Client: The target is the DUF6876 domain-containing protein from Acaryochloris thomasi RCC1774.

Target sequence: MKPKELEQRLRQFQPSPTRHRHFTGLLYTDGILYIIEKLEIEWLVLAIATHQKGTSITASKELQQFQCWKFHNGSTPVLFCYRDRLNTSPEFGRQVRATAFPLPELELFVVEGCLMLPSEYEGS

Starting binder: MSRLDRYVARARRFLRENGITGLSERQIVRLALHFLPKDRGKMKALRNEAAAQRAVDRYLRSKRQ

Computed backbone of the complex, before any changes:
């Protein structure tokens, strides 16, 4: 699948009450299941899931309600967590391993313990 | 040697290489299912956690005696 086709497909996911449970306890949506199945990005889900138990998140009511995660795919891939969609000042950032992920960037939300695509977020 | 043995080894290597700790043996075996070749069995396990856990149980029983 070409990068543009993937981007278009991801935007077609809509808000839904369906939730899948990752074995770490993190919930996720149909859109996240799709990218796990098609793109083998379990490492990204694990990285996000492990940070949910970190003090910066567990001590912050705001972050427990909403997190914006941004993956930048490049020669030095990095994963950032922001408290809002403006992406002006990250709460956390880490370098991650290079992946065959076909897009240069991927934006994901964690909303009340549920990982989802932006197209699946009802607060947009 | 079980089909899953090599994928459990791959899961352990993946965790070491990414500095991920704190997963139980059960969780590591569960992660190994993600590394299986794409086929209907892998997809069923990813879509049905109960089925995934049954596969993990079968594997762990086979290793314990």
């Amino acid at each position: 699948m070409k990068p543009k086709e993937l981007e278009q497909r991801l935007r077609q996911f809509q808000p839904s009450p369906t939730r899948h449970r990752h074995f770490t306890g993190l919930l996720y949506t149909d859109g996240i299941l799709y990218i796990i199945e098609k793109l083998e990005i379990e490492w990204l889900v694990l990285a996000i899931a492990t940070h949910q138990k970190g003090t910066s998140i567990t001590a912050s009511k705001e972050l427990q309600q909403f997190q914006c995660w941004k993956f930048h795919n490049g020669s030095t891939p990095v994963l950032f967590c922001y408290r809002d969609r403006l992406n002006t000042s990250p709460e956390f950032g880490r370098q991650v391993r290079a992946t065959a992920f076909p897009l240069p960037e991927l934006e994901l939300f964690v909303v009340e313990g549920c990982l989802m695509l932006p197209s699946e977020y009802e607060g947009s | 040697m079980s089909r899953l043995d090599r994928y459990v080894a791959r899961a352990r290597r993946f965790l070491r290489e990414n500095g991920i700790t704190g997963l139980s043996e059960r969780q590591i075996v569960r992660l190994a299912l993600h590394f299986l070749p794409k086929d209907r069995g892998k997809m069923k396990a990813l879509r049905n956690e109960a089925a995934a856990q049954r596969a993990v149980d079968r594997y762990l029983r086979s290793k314990r005696q």

Consultant: However plausible they seem, all the structures and binding effects here are predictions, not measurements.

Client: Which way does predicted affinity move with the binder mutations Leu46His and Arg47Tyr?

Consultant: Downward, with no reliable pose. Both sit in the binder's third helix. Leu46 only grazes the target, but Arg47 rests against the target's Leu33 and forms a salt bridge with its Glu37. Tyrosine cannot supply that positive charge, a plausible cost, though the two mutations are not separated.

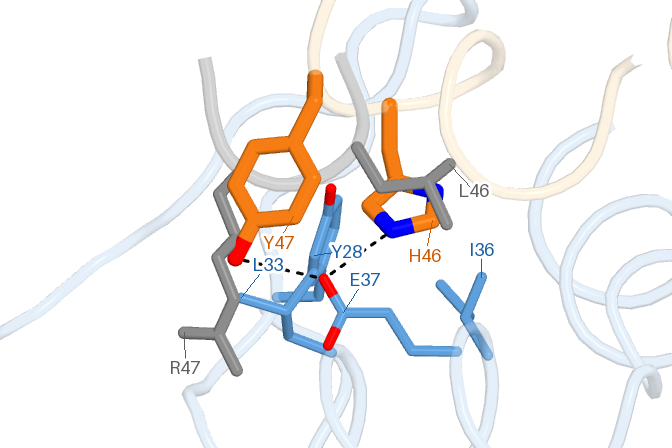
Leu46His and Arg47Tyr near the target's Tyr28, Leu33, Ile36 and Glu37, with old side chains gray, new ones orange and target residues blue. In every panel, a dashed line is a polar contact in that particular model; only those that persist from model to model count as bonds in the text.

Client: Is modelled binding worse or better with Asn18Gly and Lys42His?

Consultant: Worse, and the binder's placement becomes uncertain. Asn18, in its first helix, lies against the target's Arg97 and makes a backbone hydrogen bond to Arg94, while Lys42, in the third, has no lasting contact. Glycine removes a side chain and tends to loosen helices, which may matter here.

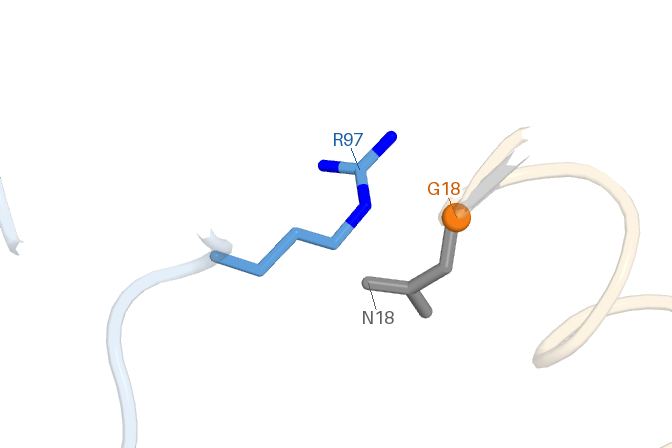
Overlay of Asn18Gly beside the target's Arg97.

Client: Where does the His34Gln and Lys38Glu variant stand against the best design so far?

Consultant: Ahead in the predictions, so both mutations are kept. In the binder's second helix, His34 packs against the target's Glu40 and Glu42, whereas Gln34 just brushes its Phe23 and Glu42. The binder's loop residue Lys38 hydrogen-bonds to the backbone of the target's Glu37; Glu38 has no steady partner. These losses don't explain a gain, but a new salt bridge between the binder's Glu17 and the target's Arg97 might.

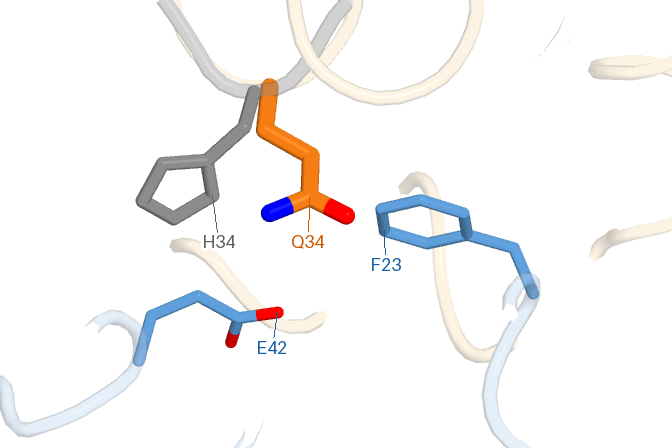
Overlay of His34Gln beside the target's Phe23 and Glu42.

Client: In which direction does Met43Asn take the computed affinity?

Consultant: Sharply downward, leaving no trustworthy pose. Met43, in the binder's third helix, leans on the target's Glu37. Asparagine is shorter, more polar and less suited to a helix, so it may lose both the packing and some local structure.

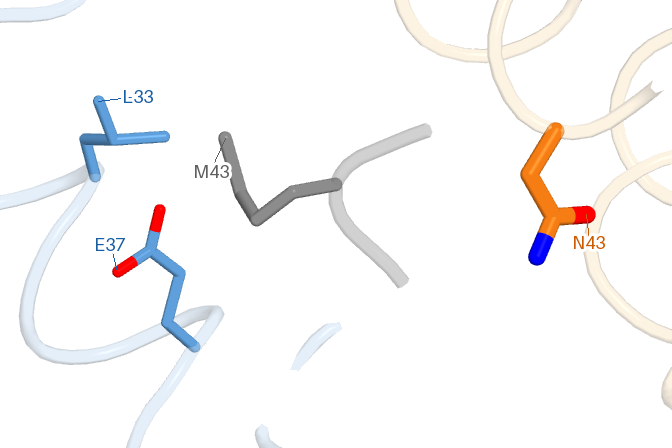
Overlay of Met43Asn near the target's Leu33 and Glu37.

Client: Do Asn18Gly and Arg30Glu make predicted binding worse or better?

Consultant: Much worse, with no dependable placement. The binder's Asn18 now packs against the target's Trp43, still bonding to Arg94. Arg30, in the binder's second helix, lies on the target's Phe23, and an aromatic face generally suits arginine better than glutamate. The drop is larger than when Gly18 appeared before, but both the companion mutation and the background differ.

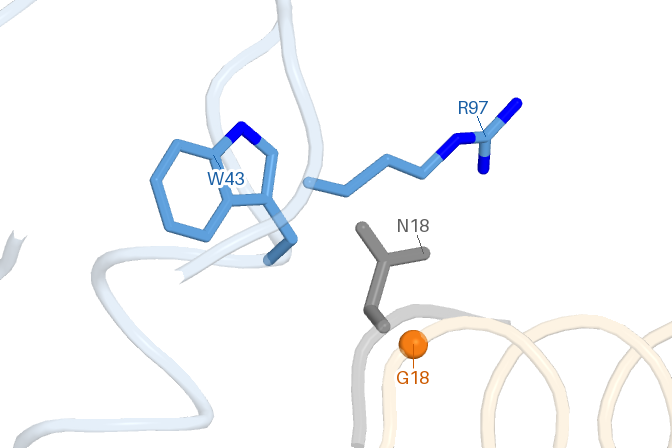
Overlay of Asn18Gly near the target's Trp43 and Arg97.

Client: How does Leu31Ala compare with the best design so far?

Consultant: It is predicted to fall behind. Leu31, in the binder's second helix, packs against the target's Phe23 and Leu46, which alanine hardly reaches. Elsewhere, the binder's Glu17 and Asn18 gain contacts with the target's Arg97, and its Ile20 with the target's Ala47, but these apparently cannot replace the lost hydrophobic packing.

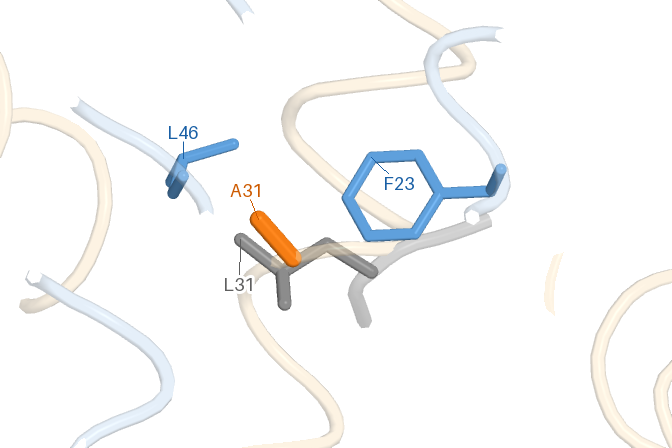
Leu31Ala beside the target's Phe23 and Leu46.

Client: Which way does expected affinity go with Leu23Tyr?

Consultant: Steeply down, and no convincing pose emerges. Leu23, in the loop after the binder's first helix, only skims the target's Leu46 and Thr50. Such light contact doesn't explain the loss; perhaps leucine helps shape the loop in a way tyrosine cannot.

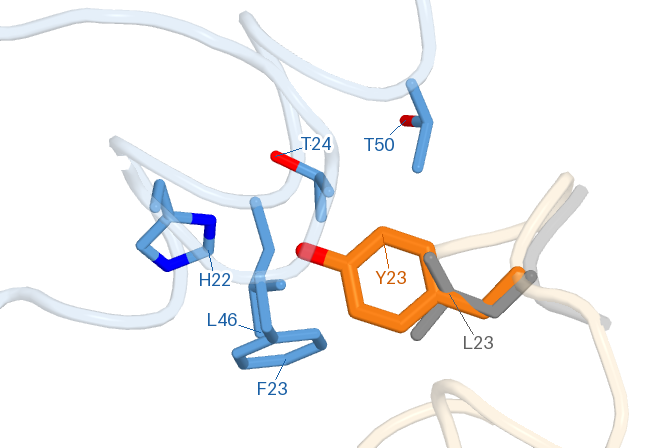
Overlay of Leu23Tyr near the target's His22, Phe23, Thr24, Leu46 and Thr50.

Client: Is modelled binding worse or better with Ile20Tyr?

Consultant: Far worse. Ile20, in the same binder loop, nestles against the target's Trp43 and Leu46. Tyrosine gives up both and rests on the target's Ala47 instead, suggesting that this hydrophobic spot needs a close match in shape.

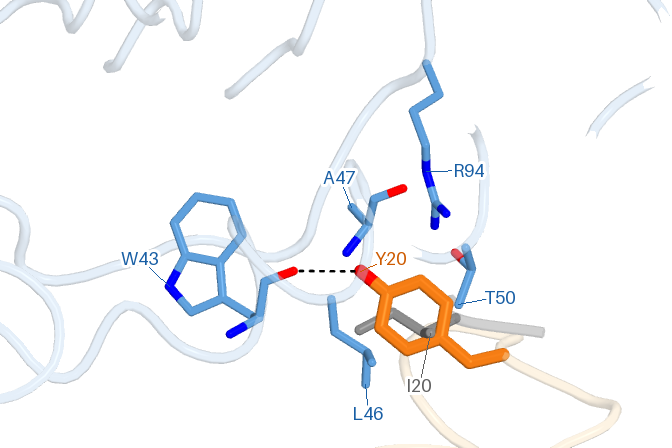
Ile20Tyr among the target's Trp43, Leu46, Ala47, Thr50 and Arg94.

Client: Where do Ile20Val and Leu31Arg stand relative to the best design so far?

Consultant: Far behind in the predictions, without a credible pose. The binder's Ile20 and Leu31 both pack on the target's Leu46, one also reaching Trp43 and the other Phe23. Valine trims the first, and arginine puts a charge at the second. Either could disrupt this nonpolar patch.

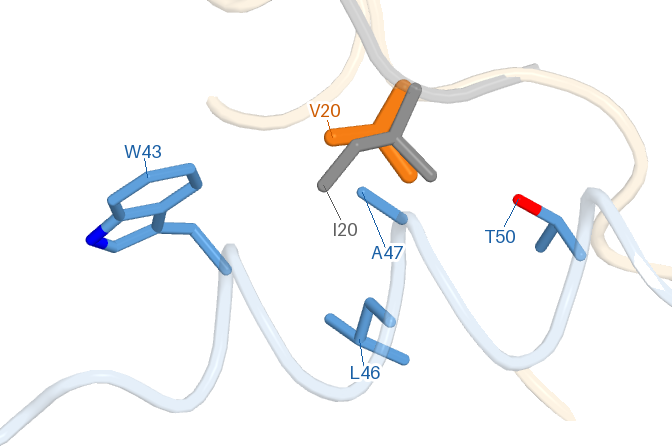
Overlay of Ile20Val near the target's Trp43, Leu46, Ala47 and Thr50.

Client: What direction does predicted affinity take with Leu23Ala and Arg30Ala?

Consultant: Strongly downward, with the pose unresolved. Alanine is probably too short to keep either the binder's Arg30 contact with the target's Phe23 or its light Leu23 contact with the target's Leu46 and Thr50. Their separate costs are unknown.

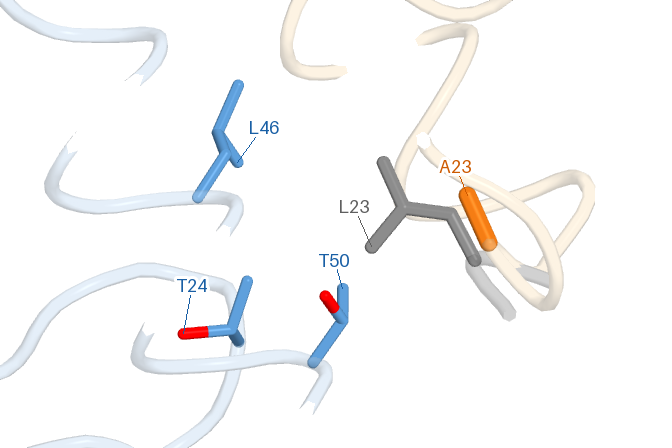
Overlay of Leu23Ala near the target's Thr24, Leu46 and Thr50.

Client: Is computed binding worse or better with Leu23Val and Arg30Ile?

Consultant: Much worse, again with no reliable placement. Both replacements are hydrophobic, but they branch close to the backbone. Valine may fit the binder's loop differently, and isoleucine lacks arginine's reach and charge for lying over the target's Phe23. Hydrophobicity alone seems insufficient for this pair.

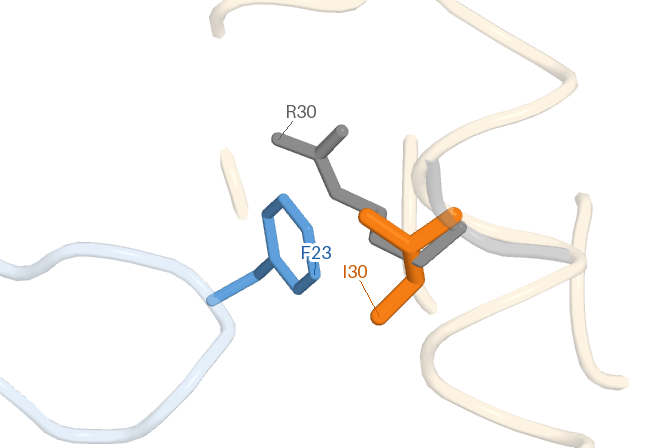
Overlay of Arg30Ile beside the target's Phe23.

Client: How does the Ile20Asp and Pro37Ala variant rank against the best design so far?

Consultant: Far behind, as modelled, and its pose is uncertain. Aspartate puts a negative charge where the binder's Ile20 meets the target's Trp43 and Leu46, a likely penalty. The binder's Pro37 has no stable target contact, though losing it could also alter its loop.

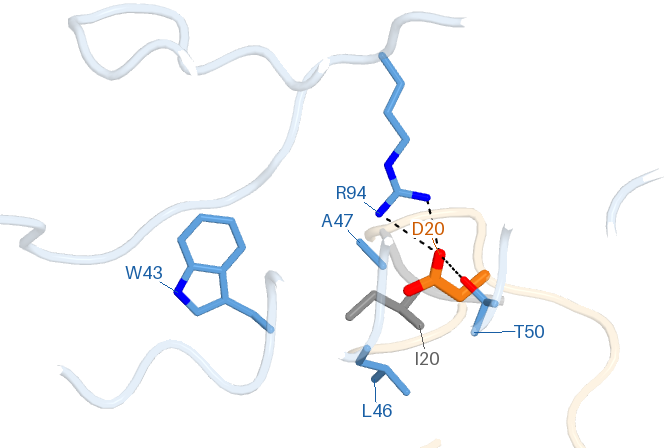
Ile20Asp among the target's Trp43, Leu46, Ala47, Thr50 and Arg94.

Client: Which way does predicted affinity move with Asn18Tyr?

Consultant: Upward, and the mutation is carried forward. The binder's Tyr18 keeps asparagine's packing on the target's Trp43 and the backbone hydrogen bond to Arg94, and it also lies against the target's Arg97. A broad aromatic ring suits both tryptophan and arginine as neighbors, which probably accounts for the gain.

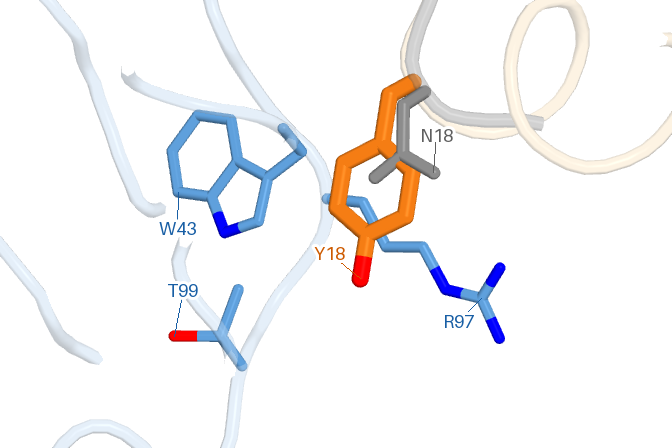
Asn18Tyr beside the target's Trp43, Arg97 and Thr99.

Client: Do Phe14Trp and Lys42Arg leave modelled binding worse or better?

Consultant: Neither; it is about the same, so they are not kept. In the binder's first helix, Phe14 packs on the target's Trp43, and tryptophan extends that to the target's Leu46. The binder's Lys42 grazes the target's Glu40, while arginine grazes Ile36 and Glu37. Preserving the aromatic ring and the positive charge appears tolerable, without net benefit.

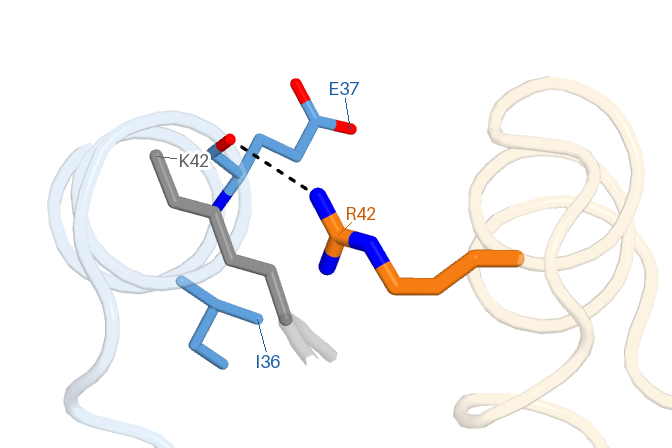
Overlay of Lys42Arg near the target's Ile36 and Glu37.

Client: Where does Thr21Gly stand relative to the best design so far?

Consultant: Roughly level in the predictions, and it is not adopted. This binder loop position only brushes the target's Thr50 with either residue, so its side chain seems dispensable. The binder's Gln27 gains a hydrogen bond to the backbone of the target's Phe23, with no evident payoff.

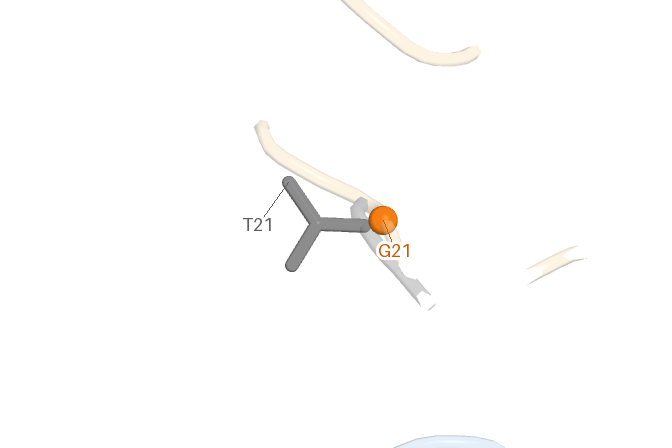
Thr21Gly, with no target residue close enough to be drawn.

Client: In which direction do Tyr18Leu and Lys42Gln move the computed affinity?

Consultant: Sharply downward, with no trustworthy pose. Leucine lacks the flat ring that the binder's Tyr18 lays against the target's Trp43 and Arg97, and glutamine removes the binder's Lys42 charge near the target's Glu40. The ring looks the likelier loss, but neither mutation is tested alone.

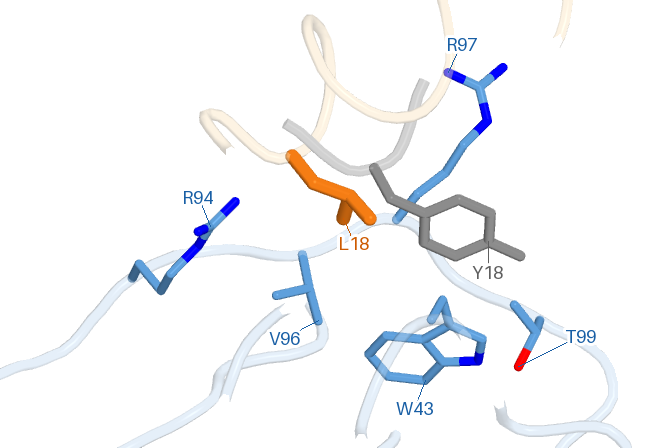
Tyr18Leu among the target's Trp43, Arg94, Val96, Arg97 and Thr99.

Client: Is predicted binding worse or better with Phe14Tyr and Ala55Arg?

Consultant: Better, and both are kept. The binder's Tyr14 retains phenylalanine's packing on the target's Trp43, adds packing on Glu42 and hydrogen-bonds to the Trp43 backbone, presumably through its hydroxyl. The binder's Tyr18 also reaches the target's Thr99. Position 55, in the binder's fourth helix, has no steady target contact before or after. Tyr14 is thus the more visible explanation, though Arg55 could help indirectly.

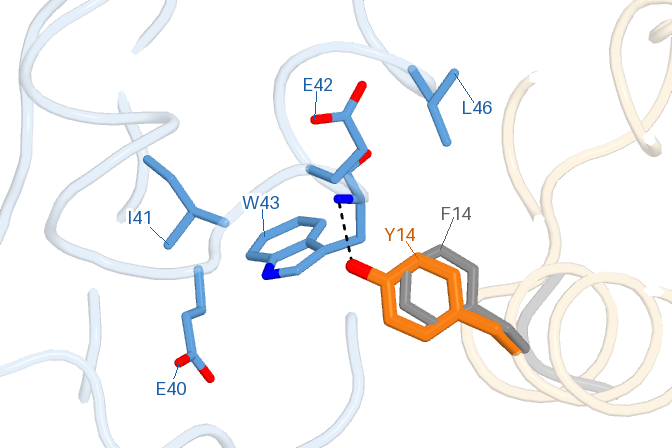
Phe14Tyr beside the target's Glu40, Ile41, Glu42, Trp43 and Leu46.

Client: Which design is best overall?

Consultant: That one, carrying Phe14Tyr, Asn18Tyr, His34Gln, Lys38Glu and Ala55Arg. It is predicted to bind far better than the starting design, with a confidently modelled interface.

Its sequence is: MSRLDRYVARARRYLREYGITGLSERQIVRLALQFLPEDRGKMKALRNEAAAQRRVDRYLRSKRQ

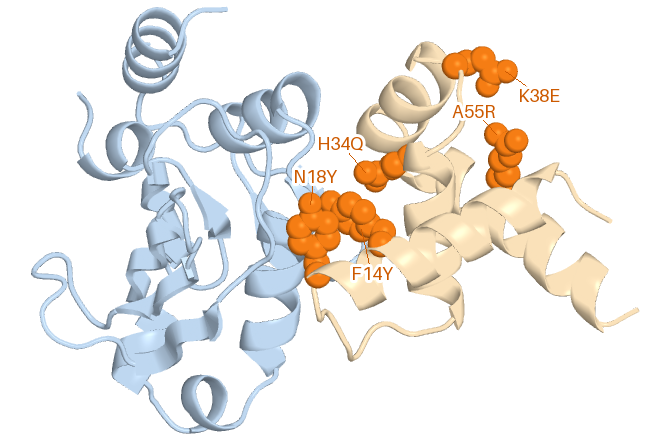
The final complex, with the target pale blue, the binder pale orange and side chains that differ from the start as orange spheres.

Client: What does this target want from a binder?

Consultant: The predictions favor close packing on the target's Phe23, Trp43 and Leu46, with polar contacts around it. On the binder, that means isoleucine at 20, leucine at 31 and aromatic residues at 14 and 18, with tyrosine at both in the best design. The binder's Glu17 pairs with the target's Arg97, and the backbone at binder positions 18 and 19 hydrogen-bonds to the target's Arg94.

They also favor keeping the binder's Leu23 by the target's Thr50, its Met43 on the target's Glu37 and its Arg30 on the target's Phe23, although Arg30 is only ever changed alongside another residue. Binder position 21 is more forgiving.

The changes to avoid, by these predictions, are tyrosine at binder positions 20 or 23, alanine at 31 and asparagine at 43. On the weaker evidence of paired mutations, they also disfavor charges at 20 or 31, glycine or leucine at 18, and replacing the binder's Leu46 and Arg47 with histidine and tyrosine.